The binder covers a patch of small ribosomal subunit protein bS6 from a Chloroflexota bacterium, where helices meet neighbouring loops and strands and hydrophobic side chains lie among charged ones. The binder is an antibody Fv, with a heavy and a light variable domain.

Target sequence: MRDYELLYIVHPQVDQEGLTAVIEEVKALIESTGGAVHKVEPWGLRRLAYPIQKVREGQYVLMQIGLDPQGVTEVKRGLKLKELIIRHLIVRMNE

Starting design: VH: EVQLVESGGGVVQPGGSLRLSCAASGFTSNVLSSHWVRQAPGKGLEWVSVILFYGNYTYYADSVKGRFSISRDDSKNSLYLQMNSLRTEDTALYYCAKLPFVPTSSGRNRYSSKMVWGQGTTVTVSS VL: QSVLTQPPSASGTPGQRVTISCSGSSSNIGVQYVNWYQQLPGTAPKLLIYSNSNRPSGVPDRFSGSKSGTSASLAISGLQSEDEADYYCAAYDTFSPWVFGGGTKLTVL

The predicted pose of the binder on its target:
């Protein structure tokens, strides 16, 4: 199991209950692949460097996670299926 | 108020092609994803394909992968399904469905699974 | 074979309460919202319940949905003859969009 940093951006119009639900769904996705969530840091609403489909802001969430190598592909697929996540990035922490 | 209208169905021989269209009107919220779902005669519902608005990711059921292609044209407010190499088992009523936000009284949108469906267009694949 | 498991049929008499079960897994019902659809003969499916338990405008309050663990349930109280229809549960799966139950044919006796 290797350590990664996961950043994902949730649609700016999602209310607090919706954001909490998305965070729980991402935790469940990671755990369903045998991964672990070590830390969750909601960063709040922030401006995007470039708009995505007319959206200029997003709700940033940072996670520190552990994944097996096969789990990275599965987590990326699952994140792409989440309609409210407008962008994500996974970076290996021990570069 | 909100309407989805499918068109482009018809009768085609095995190996043929059809292009389905779905015109959307009356939506007041952003659409998060657009889907095609089908129902063969006397059978249950089967998900076919999705296009997600953010990132333009597309996914297909295994039964249609490599033969069907979903796309959208935002300028025409339209969703398409290009169906190639059609088989008799593709005979079904094809529905367009879309997932919008659900507005709250506080001026934000609640995350939800509230899908909107069209009336369907019939595809018959026979010799 | 449907991903979500429903009984193939159910029945009741007018005024009764009927429940329809939907069994899934930790990758779908366990972590995702559940919808229920009503399909009258010859018509498109209609959204009956979304996000586990919410009713769209125009759906009578005698329809209710719930979810526990990897299972969901649709309850119909005060059963009426117009409730005779096919009922489908649906959920996102972690690794696949929308998965459906096989449907339950409800007969009102």

Binder residues carry the prefix H: for heavy or L: for light, and residues without a prefix belong to the target. Numbering is sequential along each chain. Every structure and every effect on binding described here is computed, not measured. Each round is compared with the baseline, the best design so far, and its replacements carry forward only if they improve on it.

## Round 1

Problem: H:G55, in CDR-H2, has no steady contact with the target. Would G to S at position H:55 make the binder better?

Solution: Probably, yes. Predicted binding improves, and H:S55 joins the baseline. The serine only grazes K80, while H:R108 loses its packing against D15, so the contacts do not readily explain the gain.

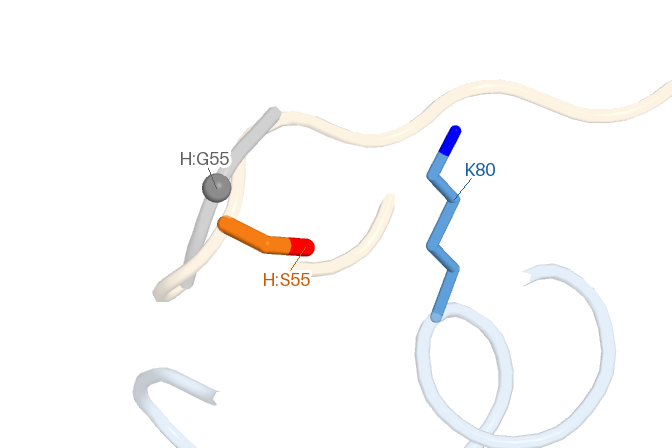
G to S at position H:55 beside K80, with the old residue in gray, the new in orange and the target's in blue. Dashes in these pictures mark polar contacts in a single prediction; the text counts only contacts that most of the models share.

## Round 2

Problem: H:G107, in CDR-H3, lightly brushes E17. Is G to D at position H:107 something I'd regret ordering, binding-wise?

Solution: Not really; predicted binding is about the same, and the baseline stands. The aspartate finds no steady partner, which may be why it matters little, although H:P103 now rests against Q13.

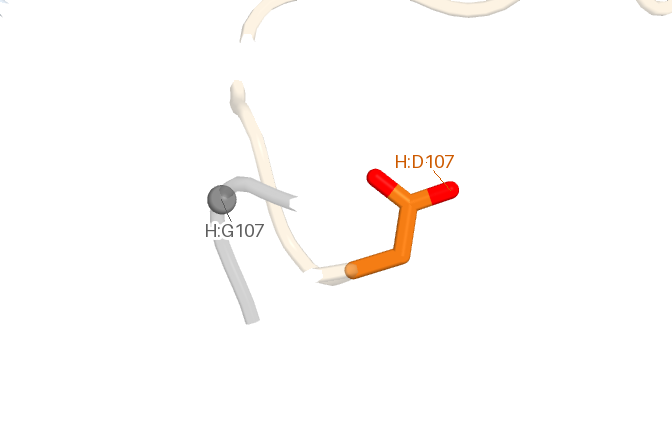
G to D at position H:107, with the old binder laid onto the new pose and no target residue near enough to draw.

## Round 3

Problem: H:S33, in CDR-H1, packs against and hydrogen-bonds to E83. H:Y54, in CDR-H2, hydrogen-bonds to H11 and nestles among H11, Q53, V55 and I86. Does a variant with S to Q at position H:33 and Y to S at position H:54 show enhanced affinity over the baseline?

Solution: No, predicted affinity is greatly diminished. The complex cannot be modelled reliably, so the new contacts are unknown. Glutamine may crowd E83 and serine may leave the ring's space empty, but the effects cannot be separated.

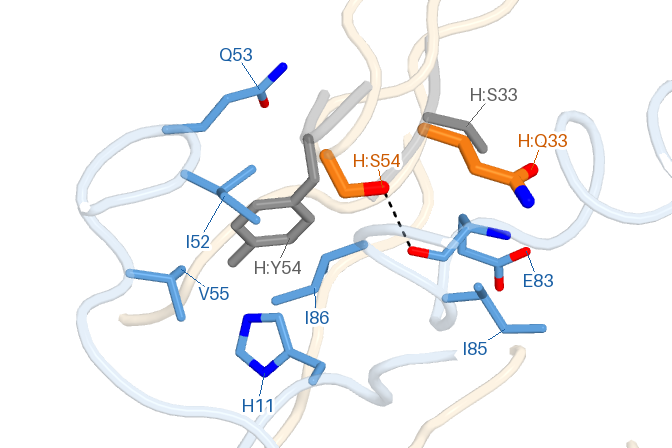
S to Q at position H:33 and Y to S at position H:54, with H11, Q53, V55, E83 and I86.

## Round 4

Problem: H:Y57, in CDR-H2, lies against K80 and L81, and L:S96, in CDR-L3, just reaches L81. Imagine changing the baseline only by Y to N at position H:57 and S to I at position L:96. How would affinity compare?

Solution: Predicted affinity is lower. H:N57 packs against K80 and bonds to its backbone but leaves L81, which L:I96 merely skims. H:F101 and L:F95 also lose some packing. Removing the ring from L81 is a plausible cost, though neither replacement is tested alone.

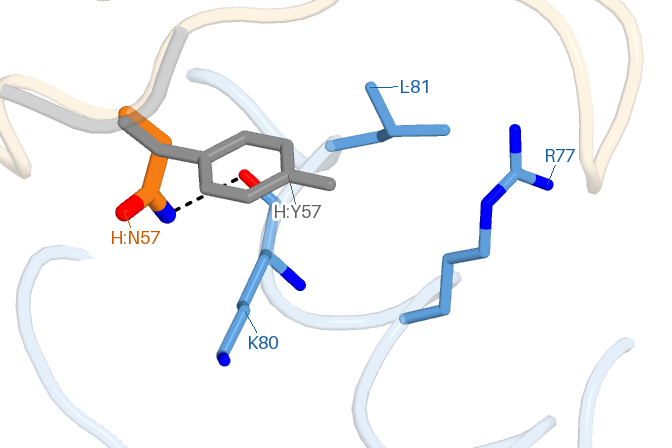
Y to N at position H:57, with R77, K80 and L81.

## Round 5

Problem: H:L32, in CDR-H1, rests on E83 and L84. L:Y92, in CDR-L3, packs against L81 and E83 and hydrogen-bonds to the latter. What is your verdict on L to F at position H:32 with Y to L at position L:92: a help, a hindrance or neither?

Solution: A large hindrance to predicted binding. H:F32 keeps the same partners, but L:L92 has no steady contact, and H:F101 leaves V14 and L84. New contacts from H:R108 and H:N109 do not compensate. Leucine cannot hydrogen-bond to the E83 carboxylate, which may contribute to the pair's decline.

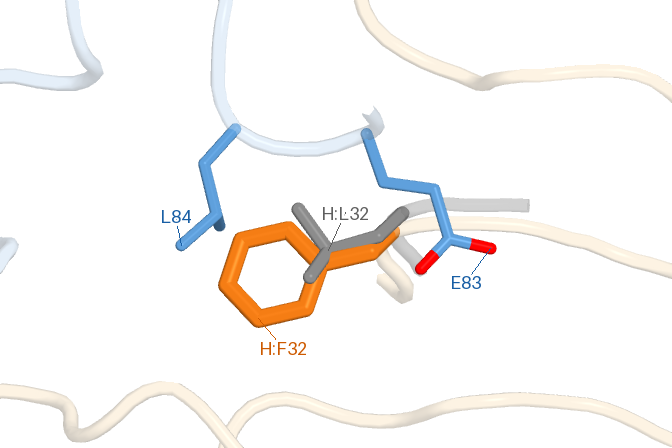
L to F at position H:32, with E83 and L84.

## Round 6

Problem: H:Y59, in CDR-H2, leans on L81, and H:F101, in CDR-H3, covers H11, Q13, V14 and L84. Would Y to N at position H:59 with F to S at position H:101 make the binder better?

Solution: Probably not; the prediction is worse. Neither new residue holds a steady contact, and the L:F95 backbone loses its hydrogen bond to R77. The smaller polar side chains probably leave hydrophobic surface uncovered, though each one's share is unknown.

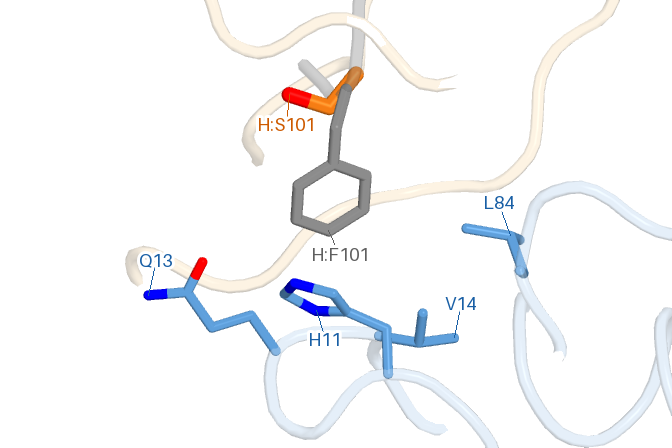
F to S at position H:101, with H11, Q13, V14 and L84.

## Round 7

Problem: H:Y54 bonds to H11 and packs among H11, Q53, V55 and I86. Is Y to E at position H:54 something I'd regret ordering?

Solution: Probably; predicted binding gets much worse. Glutamate keeps the hydrogen bond and touches H11 and I86, but loses Q53 and V55. Neighbouring H:F53 also stops packing against Q53. This suggests that a hydrogen bond cannot stand in for the broad ring, and that a charge sits poorly here.

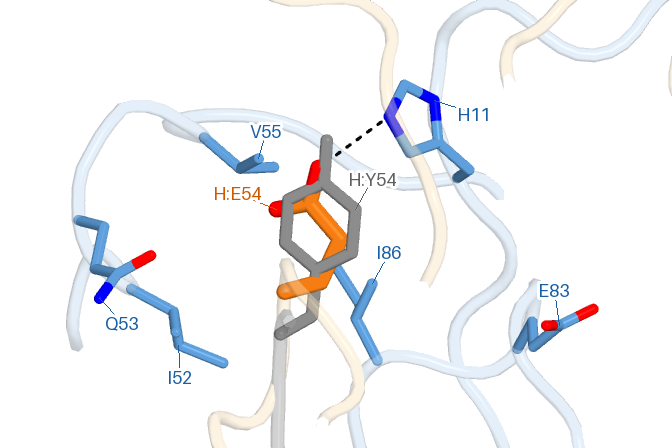
Y to E at position H:54, with H11, Q53, V55, E83 and I86.

## Round 8

Problem: H:Y57 covers K80 and L81, while L:Y92 touches L81 and bonds to E83. Does a variant with Y to D at position H:57 and Y to L at position L:92 show enhanced affinity over the baseline?

Solution: No, predicted affinity is sharply diminished. The binder's placement is too uncertain to read contacts from. Taking both rings away from L81, along with a partner for E83, may undermine the centre of the interface.

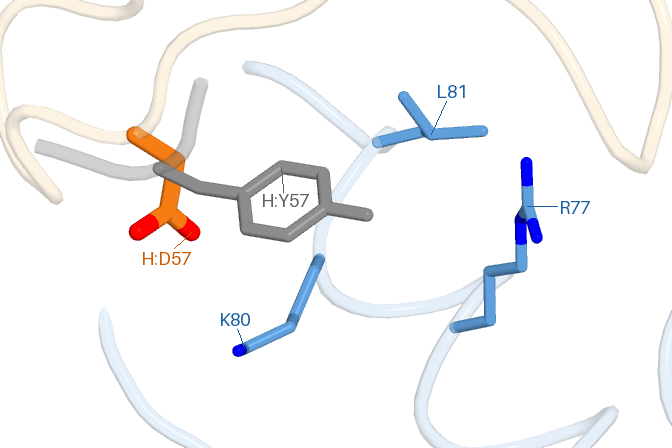
Y to D at position H:57, with R77, K80 and L81.

## Round 9

Problem: In the current baseline, H:N109 of CDR-H3 has no steady target contact. Imagine a version differing only by N to I at position H:109. How would its affinity compare?

Solution: Predicted affinity is higher, and H:I109 enters the baseline. Isoleucine packs against H11 and Q13, and its backbone hydrogen-bonds to that of Q13. H:R108 regains D15, although H:F101 and L:F95 shed some packing. The branched side chain may favor an extended backbone that pairs with this target loop.

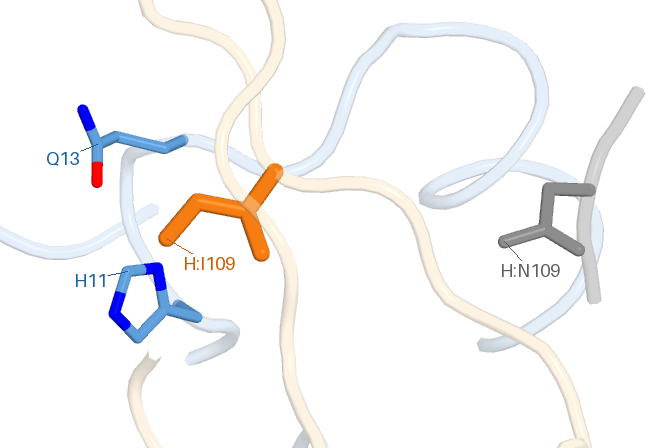
N to I at position H:109 beside H11 and Q13, with the old binder laid onto the new pose.

## Round 10

Problem: H:S55 grazes K80, and H:Y57 lies against K80 and L81. Could you give a verdict on S to N at position H:55 with Y to I at position H:57: help, hindrance or neither?

Solution: A large hindrance, by prediction. H:N55 gains a hydrogen bond to the K80 backbone, while H:I57 keeps K80 but misses L81. As in round 4, uncovering L81 may be costly, but the accompanying replacement could also be responsible.

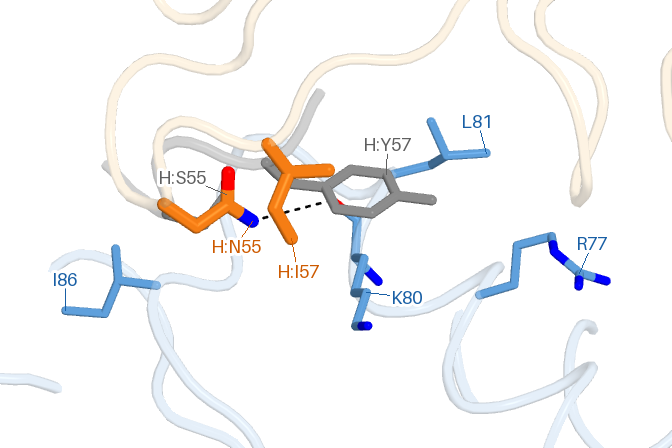
S to N at position H:55 and Y to I at position H:57, with R77, K80, L81 and I86.

## Round 11

Problem: H:L52, in CDR-H2, sits against L81 and E83, and H:Y54 contacts H11, Q53, V55 and I86. Would L to P at position H:52 with Y to L at position H:54 make the binder better?

Solution: Probably not; the prediction is far worse. Proline leaves L81 and E83 and only brushes K80. H:L54 keeps Q53 and I86 but loses H11 and V55. Both positions give up packing, and proline may also distort the loop.

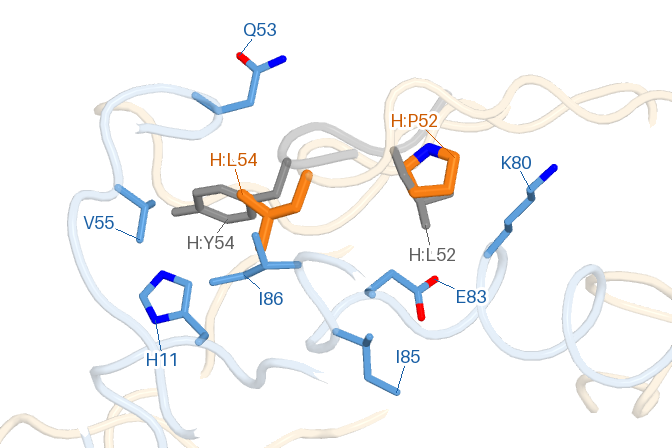
L to P at position H:52 and Y to L at position H:54, with H11, Q53, V55, K80, E83 and I86.

## Round 12

Problem: L:Y92 now makes only glancing contact with L81 and E83, while L:T94, also in CDR-L3, rests on L29. Would I regret ordering Y to K at position L:92 with T to F at position L:94?

Solution: No, predicted binding improves, and both replacements join the baseline. L:K92 forms a salt bridge with E83, and L:F94 spreads over A28, L29 and S32 on a helix. Nearby, L:V31 meets A28 and L:Y33 hydrogen-bonds to E25, although L:F95 leaves T33. Charge pairing and broader packing are both plausible causes, and neither is isolated.

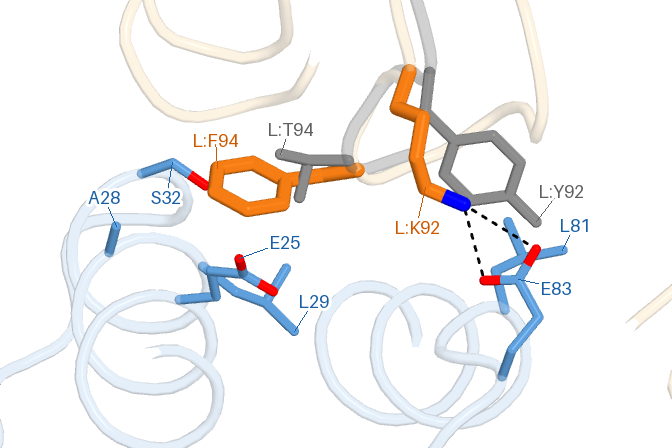
Y to K at position L:92 and T to F at position L:94, with E25, A28, L29, S32, L81 and E83.

## Round 13

Problem: In CDR-H2, H:F53 packs against Q53 and bonds to it through its own backbone, while H:N56 just reaches Q53. Does a variant with F to N at position H:53 and N to Y at position H:56 show enhanced affinity?

Solution: No, predicted affinity is diminished. H:Y56 packs against and hydrogen-bonds to Q53, but H:N53 scarcely meets it, and the bond from L:Y33 to E25 is among the losses elsewhere. A ring at H:56 apparently does not substitute for one at H:53.

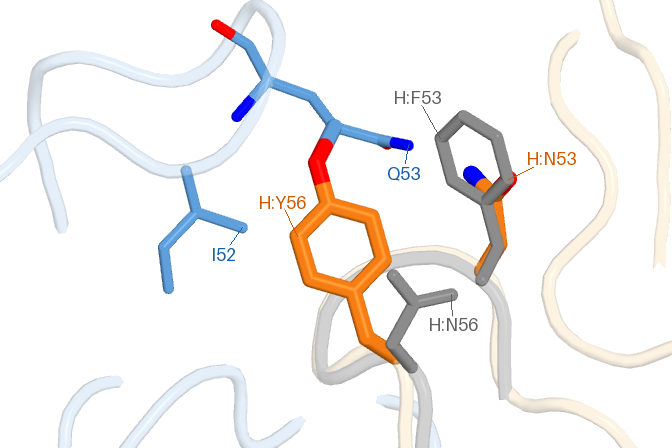
F to N at position H:53 and N to Y at position H:56, with I52 and Q53.

## Round 14

Problem: L:F95, in CDR-L3, lies against L29, E74 and R77. Imagine a version differing from the baseline only by F to H at position L:95. How would its affinity compare?

Solution: Predicted affinity is comparable, so the baseline stays. Histidine packs against R77 and hydrogen-bonds to it, but gives up L29 and E74. The phenyl ring's packing may contribute little overall.

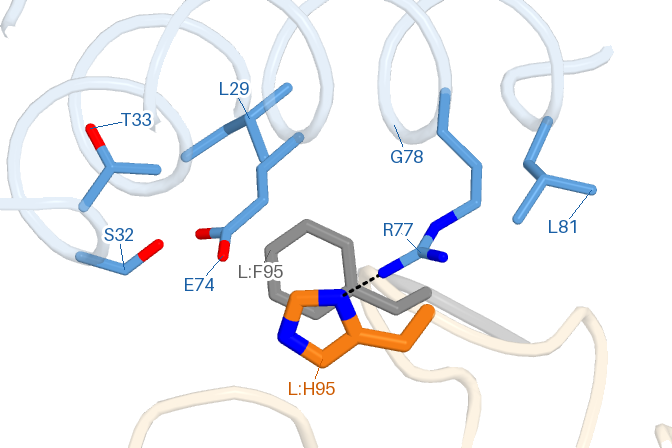
F to H at position L:95, with L29, E74, R77 and L81.

## Round 15

Problem: L:F95 still touches L29, E74 and R77. What is your verdict on F to S at position L:95: a help, a hindrance or neither?

Solution: Neither, really; predicted binding is roughly unchanged, and phenylalanine stays. Serine only skims R77 and L81. That so small a residue does about as well suggests this side chain bears little of the load.

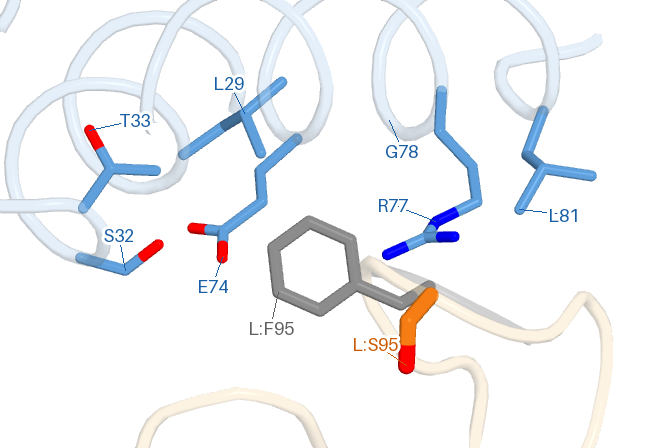
F to S at position L:95, with L29, E74, R77 and L81.

## Round 16

Problem: H:L52 packs against L81 and E83. Would L to R at position H:52 make the binder better?

Solution: Probably not; the prediction is worse. Arginine keeps both partners and adds hydrogen bonds to the backbone of K80, K82, E83 and I85, while H:R108 loses its bonds to the backbone of Q13 and V14. Stripping water from a bulky charged group may cost more than the new bonds repay.

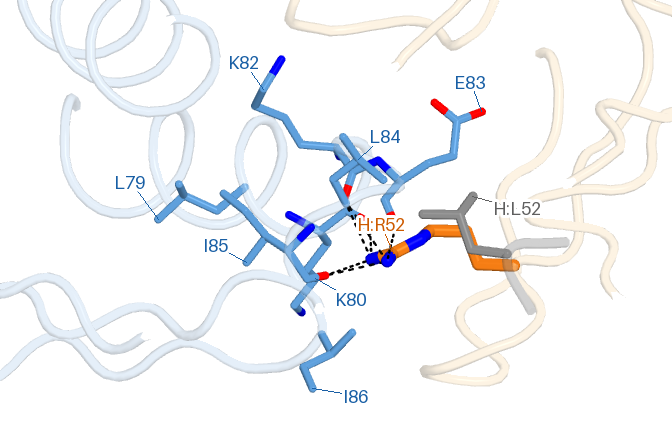
L to R at position H:52, with K80, K82, E83, L84 and I85.

## Round 17

Problem: H:Y54 hydrogen-bonds to H11 and fits among H11, Q53, V55 and I86. Is Y to Q at position H:54 something I'd regret ordering?

Solution: Probably; predicted binding gets worse. Glutamine retains only the packing against H11 and I86, and H:F53 lets go of Q53. The decline is milder than with glutamate, suggesting that losing the ring is costly and a negative charge adds to the cost.

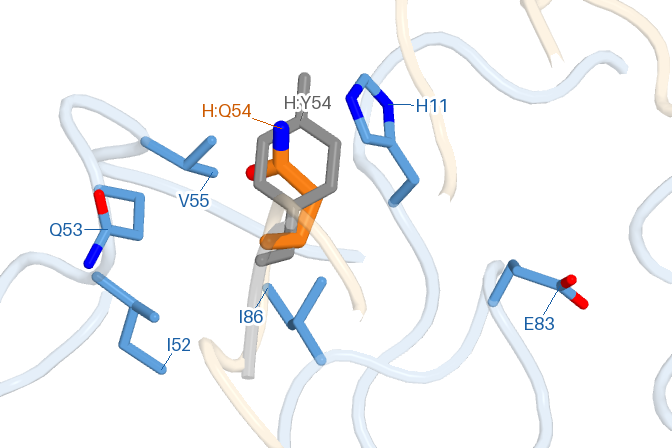
Y to Q at position H:54, with H11, Q53, V55, E83 and I86.

## Round 18

Problem: H:I109 now packs against H11, Q13 and V14 and pairs backbone to backbone with Q13. Does the variant with I to T at position H:109 show enhanced affinity over the baseline?

Solution: No, predicted affinity is comparable, and isoleucine stays. Threonine loses H11 but keeps Q13 and V14 and extends the backbone pairing to D15. Both residues branch at the beta carbon, unlike the original asparagine, so shape may matter more here than hydrophobicity.

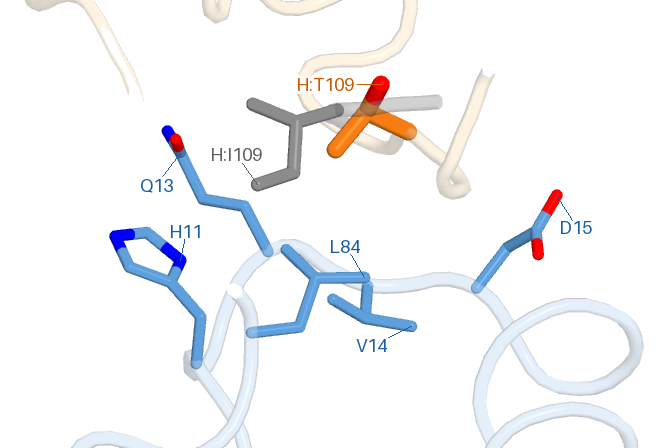
I to T at position H:109, with H11, Q13, V14, D15 and L84.

## The resulting design

The best design overall is the baseline set in round 12: VH: EVQLVESGGGVVQPGGSLRLSCAASGFTSNVLSSHWVRQAPGKGLEWVSVILFYSNYTYYADSVKGRFSISRDDSKNSLYLQMNSLRTEDTALYYCAKLPFVPTSSGRIRYSSKMVWGQGTTVTVSS VL: QSVLTQPPSASGTPGQRVTISCSGSSSNIGVQYVNWYQQLPGTAPKLLIYSNSNRPSGVPDRFSGSKSGTSASLAISGLQSEDEADYYCAAKDFFSPWVFGGGTKLTVL

It carries G to S at position H:55, N to I at position H:109, Y to K at position L:92 and T to F at position L:94. It is predicted to bind far better than the starting design, and its interface is modelled with confidence.

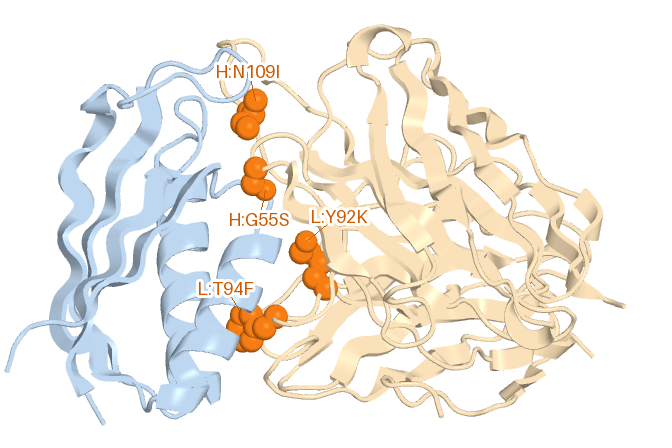
The whole final complex, with the target in pale blue, the binder in pale orange and the side chains that differ from the start as orange spheres.

## What this target wants

The predictions favor an aromatic and hydrophobic CDR-H2. The clearest case is tyrosine at H:54, which combines a hydrogen bond to H11 with packing against Q53, V55 and I86. Leucine is preferred to arginine at H:52, against L81 and E83. Rings at H:53, H:57 and H:59, and at H:101 in CDR-H3, also look worth keeping, though that evidence comes from paired replacements.

Around E83, the favored design offers polar partners: a small serine at H:33 and a positive lysine at L:92. That lysine is favored together with phenylalanine at L:94, which covers the helix at A28, L29 and S32. At H:109, a beta-branched isoleucine or threonine suits backbone pairing with Q13. Serine is preferred to glycine at H:55 for unclear reasons, while H:107 and L:95 tolerate the replacements tried.

The predictions argue against giving up the ring at H:54, especially for a negative charge, and against combinations that uncover L81 or put leucine at L:92 or proline at H:52. Extra hydrogen bonds alone are no assurance of better predicted binding.